# Nanobody mutations at the interface with a Savagea DUF1659 protein

The target is a DUF1659 domain-containing protein from Savagea: MMQFHFKRQTLKCTYENGLNDEGKEVFRSKTYANVNPEADAKSLRQVANALFSLSERALFQVETSQTSEIY

The starting binder is a 126-residue nanobody (VHH): QVQLQESGGGLVQAGGSLRLSCAASERISSFFSIGWFRQGPGKEREFAAAILTIIGTTYYADSVKGRFTISRDNDKNTVYLQMNSLKPDDTAVYYCAATTRVSRRALRDESEYSYWGQGTQVTVSS

Modelled complex:
Amino acid sequence: MMQFHFKRQTLKCTYENGLNDEGKEVFRSKTYANVNPEADAKSLRQVANALFSLSERALFQVETSQTSEIY
Amino acid sequence: QVQLQESGGGLVQAGGSLRLSCAASERISSFFSIGWFRQGPGKEREFAAAILTIIGTTYYADSVKGRFTISRDNDKNTVYLQMNSLKPDDTAVYYCAATTRVSRRALRDESEYSYWGQGTQVTVSS
């Protein structure tokens, strides 16, 4: 029987990165490539919040992506 | 009861390498950070390295940066400290420590770590 086998998980944090010359918001992202697959959504959000809690860069969006091999 | 057990310490010549292991009694994903602190003869305990166990980000004291590498193996519930280019000044008891406190600012502060191993001796001879 074919199954999904975990390969990797990423966490992508998108944050505010100031204003451009036209006064519009600029966003940037940081991606963490070695996320522990046992982490639940609450834990991932808490870590992201902690990473940006003392920053001028307000956290806008947190995404996770898993890659699995099928065999 | 969270338990941390260090291993891999010993006697090594200057310029040599050692790998320390810290085995946790629980999944390392239950901690925010696991790190290594060390205390040399007659010195205060100081930060050496830490890893954020969920995302894998690493931090180092300036004195070990470039020579020490911290890593994790999620399946084995173990954190490693690879110590290369060892110097006599690296002689210390090395302690593994873990925290569930979610605070980036305090990763280097031993007072933020709630769980501690018993320590493993590393001795670097000339």

Residues are numbered sequentially along each chain, not by an antibody scheme. All structures and outcomes here are computational predictions, and none has been tested experimentally.

The site on the target includes a helical face (Ser43, Leu44, Gln46, Val47, Ala50 and Leu51), nearby Leu54, strand residues Leu11, Tyr32 and Ala33, and a loop from Asn34 to Ala39. The binder's CDR1 reaches the target's Glu38 and the helix, CDR2 spans strand, loop and helix, and CDR3 lies against the helix. Binder framework residues Arg72 and Asn74 hydrogen-bond to the target's Asn34 backbone and Asn36, respectively.

## CDR2 and the target's strand and loop

Trial 1 applies I28L+I54V+I55K+Y59I. The binder's Ile54 shares a backbone hydrogen bond with target Asn36 and rests on Ala39 and Val47, while its Ile55 contacts target Tyr32, Val47 and Leu51. Binder Ile28 and Tyr59 only graze target Asn36 and Leu51, respectively. With these mutations in place, the binder is predicted to underperform the starting design by a wide margin. No reliable pose emerges. A charged lysine in the nonpolar surroundings of position 55 is a plausible cause, though it is not tested alone.

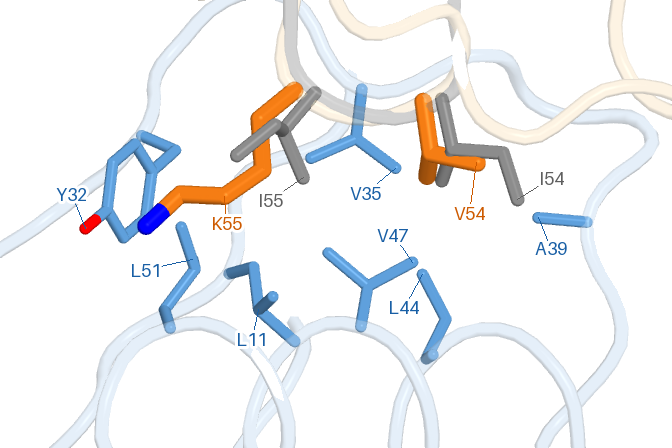
I54V and I55K overlaid on the earlier pose near target Tyr32, Ala39, Val47 and Leu51, with old side chains gray, new ones orange and target residues blue. The close-ups each come from a single predicted structure, whose polar contacts are dashed; some don't hold up in repeat predictions, and the text doesn't count them.

Trial 2 makes I28D+T53Q+Y59T at three peripheral binder positions: Ile28 and Thr53 brush target Asn36, and Tyr59 brushes target Leu51. This sequence is predicted to bind more loosely than the starting design. Its placement is uncertain, and such light original contacts do not explain the loss.

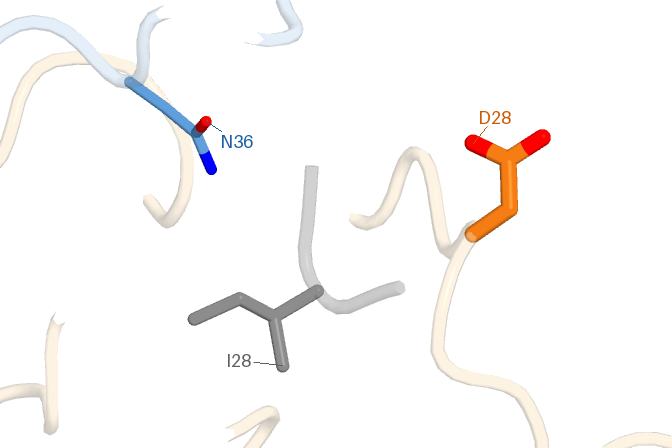
I28D overlaid on the earlier pose beside target Asn36.

Trial 3 combines I28V+T53P+I54P+R104K. Alongside binder positions 28, 53 and 54, all near target Asn36, it changes CDR3's Arg104, which lies on target Leu51. With these mutations introduced, predicted affinity falls sharply. The complex cannot be modelled with confidence. Proline lacks a backbone NH and restricts the chain, so two in succession may distort the stretch of CDR2 that bonds to the target loop.

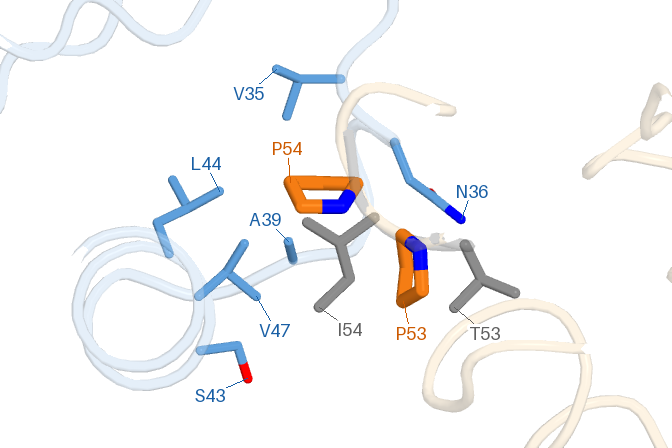
I54P and T53P overlaid on the earlier pose near target Val35, Asn36, Ala39 and Val47.

Trial 4 tests I54R+I55V+Y59F, replacing both CDR2 isoleucines that meet target Val47 and the tyrosine at the fringe of target Leu51. The variant is predicted to perform far below the starting design, which remains the best design so far. Again there is no dependable pose. Arginine may be too long and polar for the space by target Ala39 and Val47, and valine may underfill position 55.

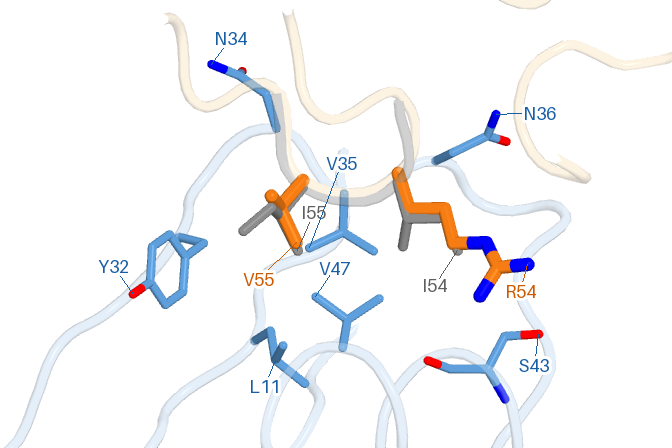
I54R and I55V overlaid on the earlier pose near target Tyr32, Val35, Asn36 and Val47.

## CDR3 and CDR2 along the helix

Trial 5 makes the single mutation R104M, where the binder's arginine lies against target Leu51. The sequence containing R104M is predicted to bind much more tightly and becomes the best design so far. Met104 contacts both Ala50 and Leu51 of the target, and binder Thr57 now rests on target Tyr32. Methionine probably suits this nonpolar patch because it offers a long, flexible side chain without a charge that needs water.

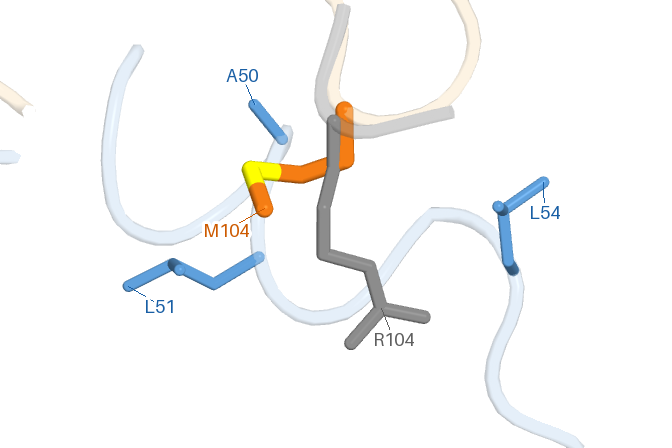
R104M beside target Ala50, Leu51 and Leu54.

Trial 6 changes only I55W, at the binder isoleucine that bridges target Tyr32, Val47 and Leu51. With tryptophan introduced, predicted affinity drops steeply, and no trustworthy pose is found. Hydrophobicity alone is evidently insufficient here, and the large, rigid ring probably does not fit between strand and helix.

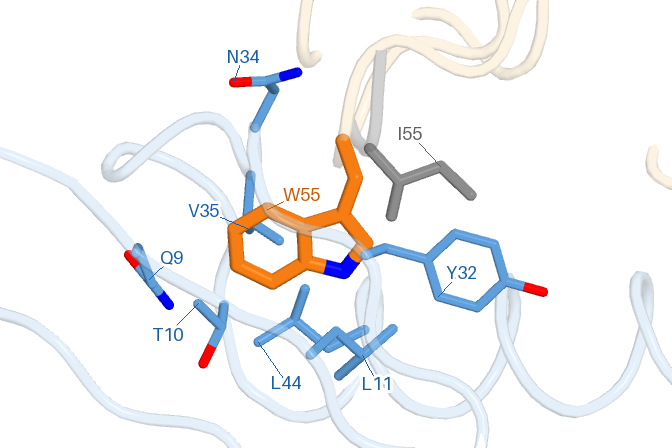
I55W overlaid on the earlier pose near target Leu11, Tyr32, Val35 and Leu44.

Trial 7 applies I54Q+G56H+R105I. The binder's Ile54 sits on target Ala39 and Val47, its Gly56 has no steady contact, and its Arg105 lies on target Leu54. With these in place, the binder is predicted to fall far short of the best design so far. Its position on the target is unresolved. A polar amide at 54 could spoil nonpolar packing, and replacing glycine could strain the loop, but their effects cannot be separated.

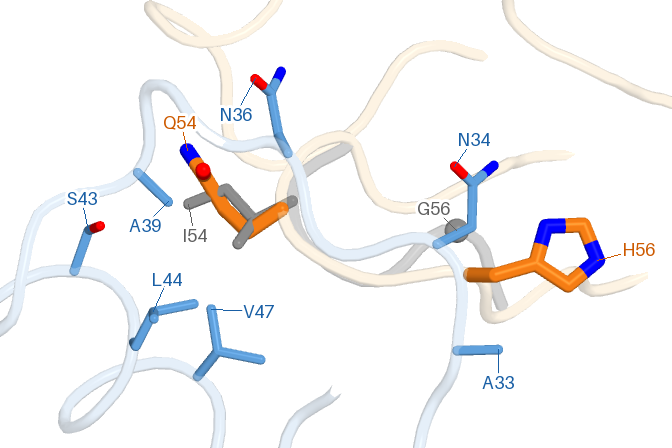
I54Q and G56H near target Asn34, Asn36, Ala39 and Val47.

## The flanks at target Glu38 and Leu54

Trial 8 introduces S29A+R105L+E110P. The binder's Ser29 hydrogen-bonds to target Glu38, its Arg105 touches target Leu54, and its Glu110 has no lasting contact. This sequence is predicted to bind more tightly, and all three mutations are carried forward. Ala29 trades the hydrogen bond for packing against target Asn36 and Glu38, Leu105 stays on target Leu54, and Pro110 makes no steady contact. Pairing leucine with leucine may help, as may stiffening CDR3 with proline, but no mutation can be credited individually.

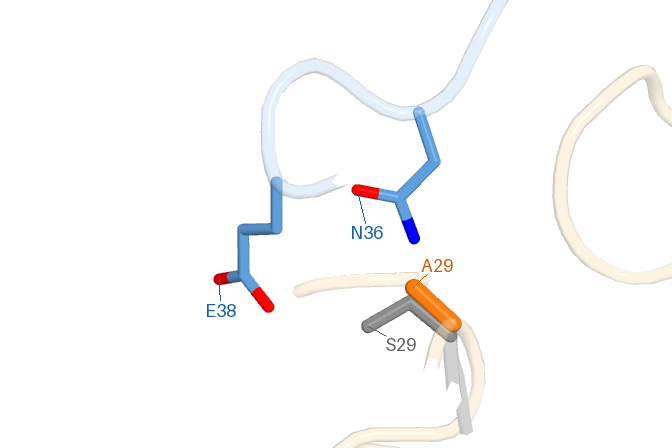
S29A beside target Asn36 and Glu38.

Trial 9 makes R27S+F32L+M104E+L105M. The binder's Arg27 forms a salt bridge with target Glu38, and its Phe32 covers target Val47 and Ala50. Binder Met104 and Leu105 span target Ala50, Leu51 and Leu54. With these mutations introduced, modelled affinity falls greatly.

Ser27 hydrogen-bonds to target Glu38, and Leu32 shifts to target Gln46 and Val47. Glu104 only skims target Ala50 and Ser53, while Met105 loses steady contact. Binder Ile54 and Thr57 also leave target Val47 and Tyr32, respectively, although binder Ala29 and Leu52 gain contacts. The loss of nonpolar cover from CDR3, with a charge at 104, is a likely contributor.

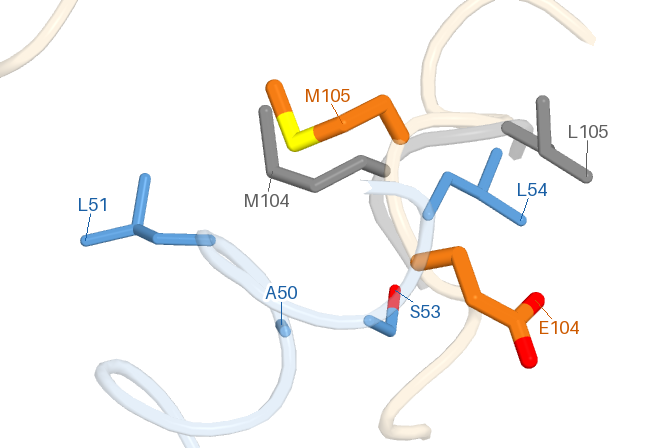
M104E and L105M near target Ala50, Leu51, Ser53 and Leu54.

Trial 10 tests T53D+Y59L+L105I. Binder Thr53 and Tyr59 lightly touch target Asn36 and Leu51, respectively, and binder Leu105 rests on target Leu54. The variant is predicted to underperform the best design so far.

Asp53 hydrogen-bonds to and presses against target Asn36, Leu59 has no steady partner, and Ile105 keeps target Leu54. Binder Ile54, Arg72 and Val102 gain contacts, but CDR1 loses packing on target Asn36, Glu38 and Ala50. The new hydrogen bond may therefore come at the expense of CDR1's fit.

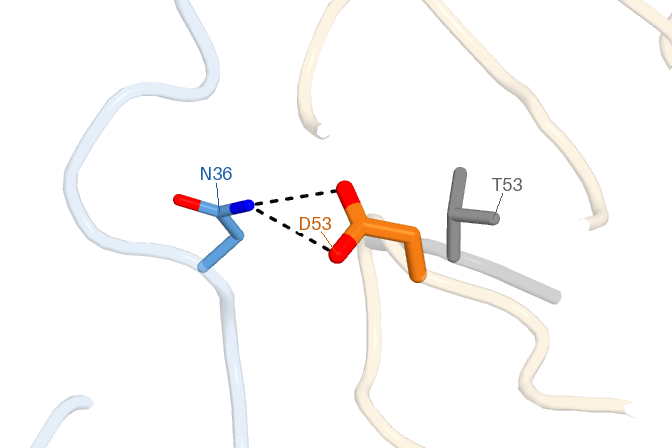
T53D beside target Asn36.

## CDR1 and the helical face

Trial 11 makes I34M at a CDR1 residue with no steady target contact. The sequence is predicted to bind with about the same tightness, and the mutation is not kept. Met34 makes no steady contact either, consistent with a conservative exchange outside the interface.

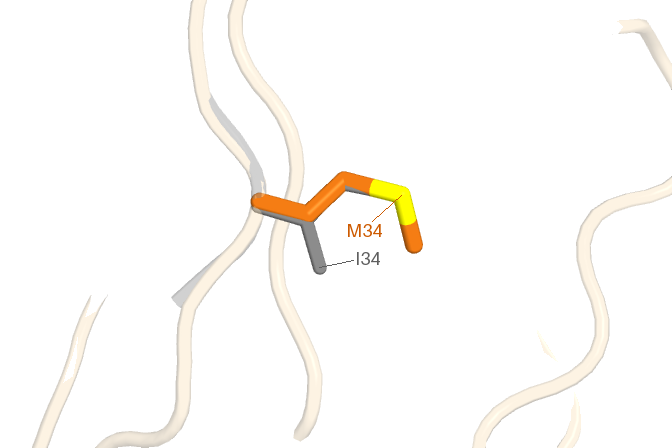
I34M in the binder, with no target residue close enough to be drawn.

Trial 12 makes F32Y, where the binder's phenylalanine lies across target Val47 and Ala50. With tyrosine introduced, predicted affinity falls. The ring keeps both contacts, but binder Thr57 loses its contact with the target's Tyr32. The added hydroxyl may be poorly accommodated at this nonpolar face and shift the binder slightly.

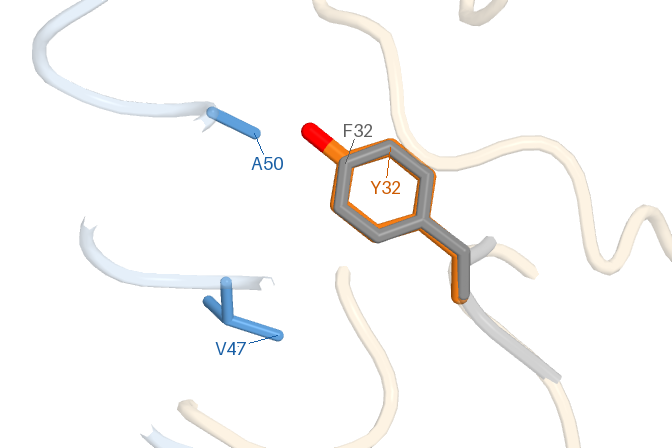
F32Y against target Val47 and Ala50.

Trial 13 combines S33A+M104S+L105R+A106L. Binder Ser33 and Ala106 have no steady contacts, whereas its Met104 covers target Ala50 and Leu51 and its Leu105 meets target Leu54. With these in place, the binder is predicted to perform far worse than the best design so far.

Ser104 merely brushes target Ala50 and Leu54, Arg105 still reaches Leu54, and Ala33 and Leu106 have no steady partners. Binder Val102 moves from target Gln46 to Ala50, and binder Ala29 and Thr57 lose contacts. Serine is probably too short and polar to cover target Leu51 as methionine does.

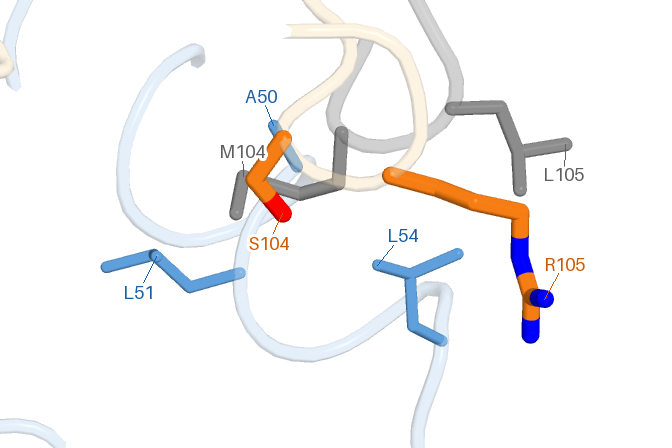
M104S and L105R near target Ala50, Leu51 and Leu54.

## Residues around target Val47

Trial 14 applies I54V+T57L+V102Y+D109S. The binder's Ile54 meets target Asn36, Ala39 and Val47, its Thr57 touches target Tyr32, and its Val102 touches target Gln46. Binder Asp109 has no steady contact. This sequence is predicted to bind more tightly and becomes the best design so far.

Val54 preserves the backbone hydrogen bond and packing, Leu57 lies on target Tyr32, and Tyr102 covers both Gln46 and Val47 of the target. Ser109 has no steady partner. Binder Ala29 gains target Ala39, while binder Arg27 loses its salt bridge. Broader packing from positions 57 and 102 plausibly outweighs that loss, though neither is isolated. Since valine is tolerated here, I54V is unlikely to explain trial 1 by itself.

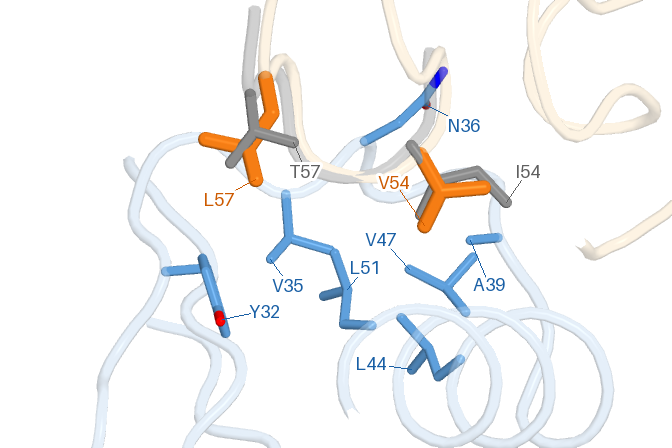
I54V and T57L near target Tyr32, Asn36, Ala39 and Val47.

Trial 15 makes F32G, removing the binder ring that covers target Val47 and Ala50. With glycine introduced, predicted affinity declines. Gly32 has no steady contact, so the likely cost is the lost packing on the helix.

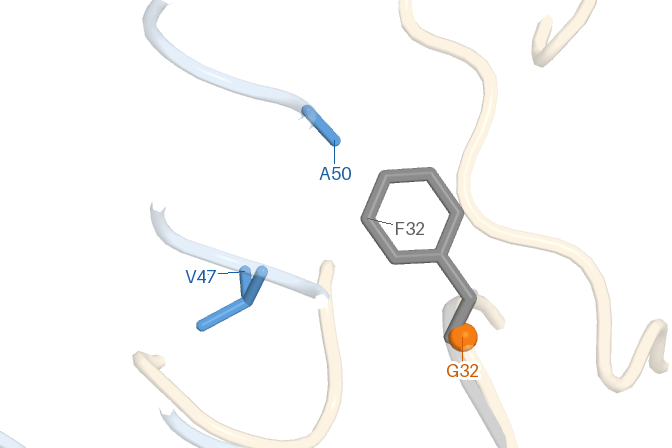
F32G beside target Val47 and Ala50.

Trial 16 tests L52P+I55L+Y102W. Binder Leu52 grazes target Leu51, its Ile55 bridges target Tyr32, Val47 and Leu51, and its Tyr102 covers target Gln46 and Val47. With these in place, the binder is predicted to underperform the best design so far by a large margin.

Pro52 makes no steady contact, Leu55 exchanges target Tyr32 for Leu11, and Trp102 adds target Ser43. Binder Thr53 and Gly56 form new backbone hydrogen bonds to target Asn36, Ala33 and Asn34, but binder Arg27 and Ala29 lose their packing on the target loop. A reshaped CDR2 may be displacing CDR1, although the responsible mutation is unknown.

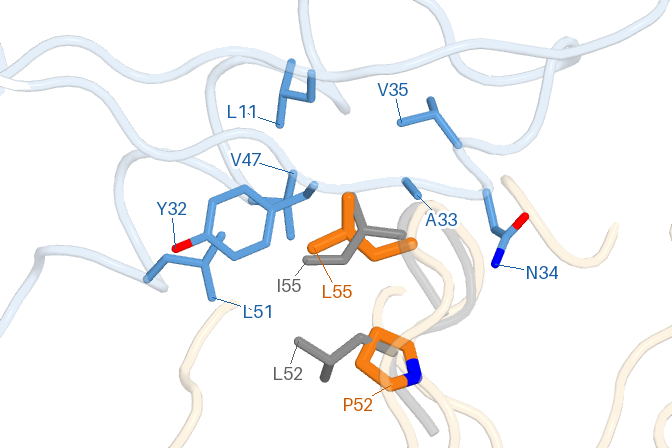
I55L and L52P near target Leu11, Tyr32, Val47 and Leu51.

## What the target wants from a binder

The best design overall comes from trial 14 and carries S29A+I54V+T57L+V102Y+R104M+R105L+D109S+E110P. It has a confidently modelled interface and is predicted to bind far better than the starting design.

Its sequence is: QVQLQESGGGLVQAGGSLRLSCAASERIASFFSIGWFRQGPGKEREFAAAILTVIGLTYYADSVKGRFTISRDNDKNTVYLQMNSLKPDDTAVYYCAATTRYSMLALRSPSEYSYWGQGTQVTVSS

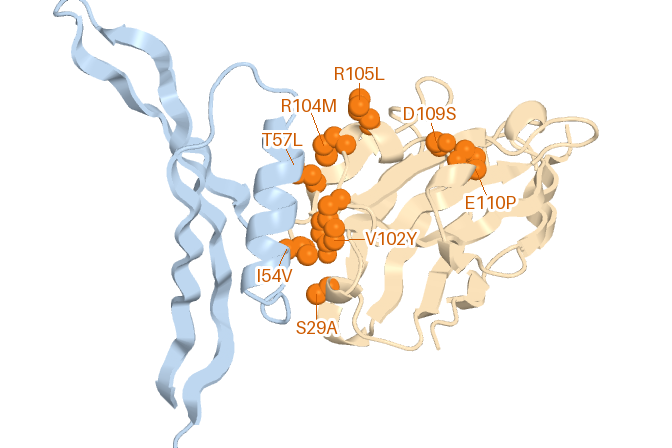
The final complex, with the target pale blue, the binder pale orange and side chains that differ from the start shown as orange spheres.

The predictions favor well-fitted nonpolar cover of the target's Val47, Ala50, Leu51 and Tyr32. The clearest evidence, from single mutations, supports methionine at binder position 104, phenylalanine over tyrosine or glycine at 32, and isoleucine over tryptophan at 55. Every variant that replaces Ile55 fares far worse, though most carry other mutations too. Combined mutations support a compact, branched residue at 54, leucine at 57 and 105, tyrosine at 102 and alanine at 29.

At the target's Asn34 and Asn36, the favored design retains hydrogen bonds from the backbone of binder residue 54 and from framework Arg72 and Asn74. The salt bridge to target Glu38 appears dispensable, and extra hydrogen bonds bring no predicted gain in the variants where CDR1 loses packing. The predictions argue against charged or small polar residues at binder position 104, charge or excess bulk at 55, and long polar side chains at 54. They also disfavor the tested combinations that place proline at positions 52 to 54.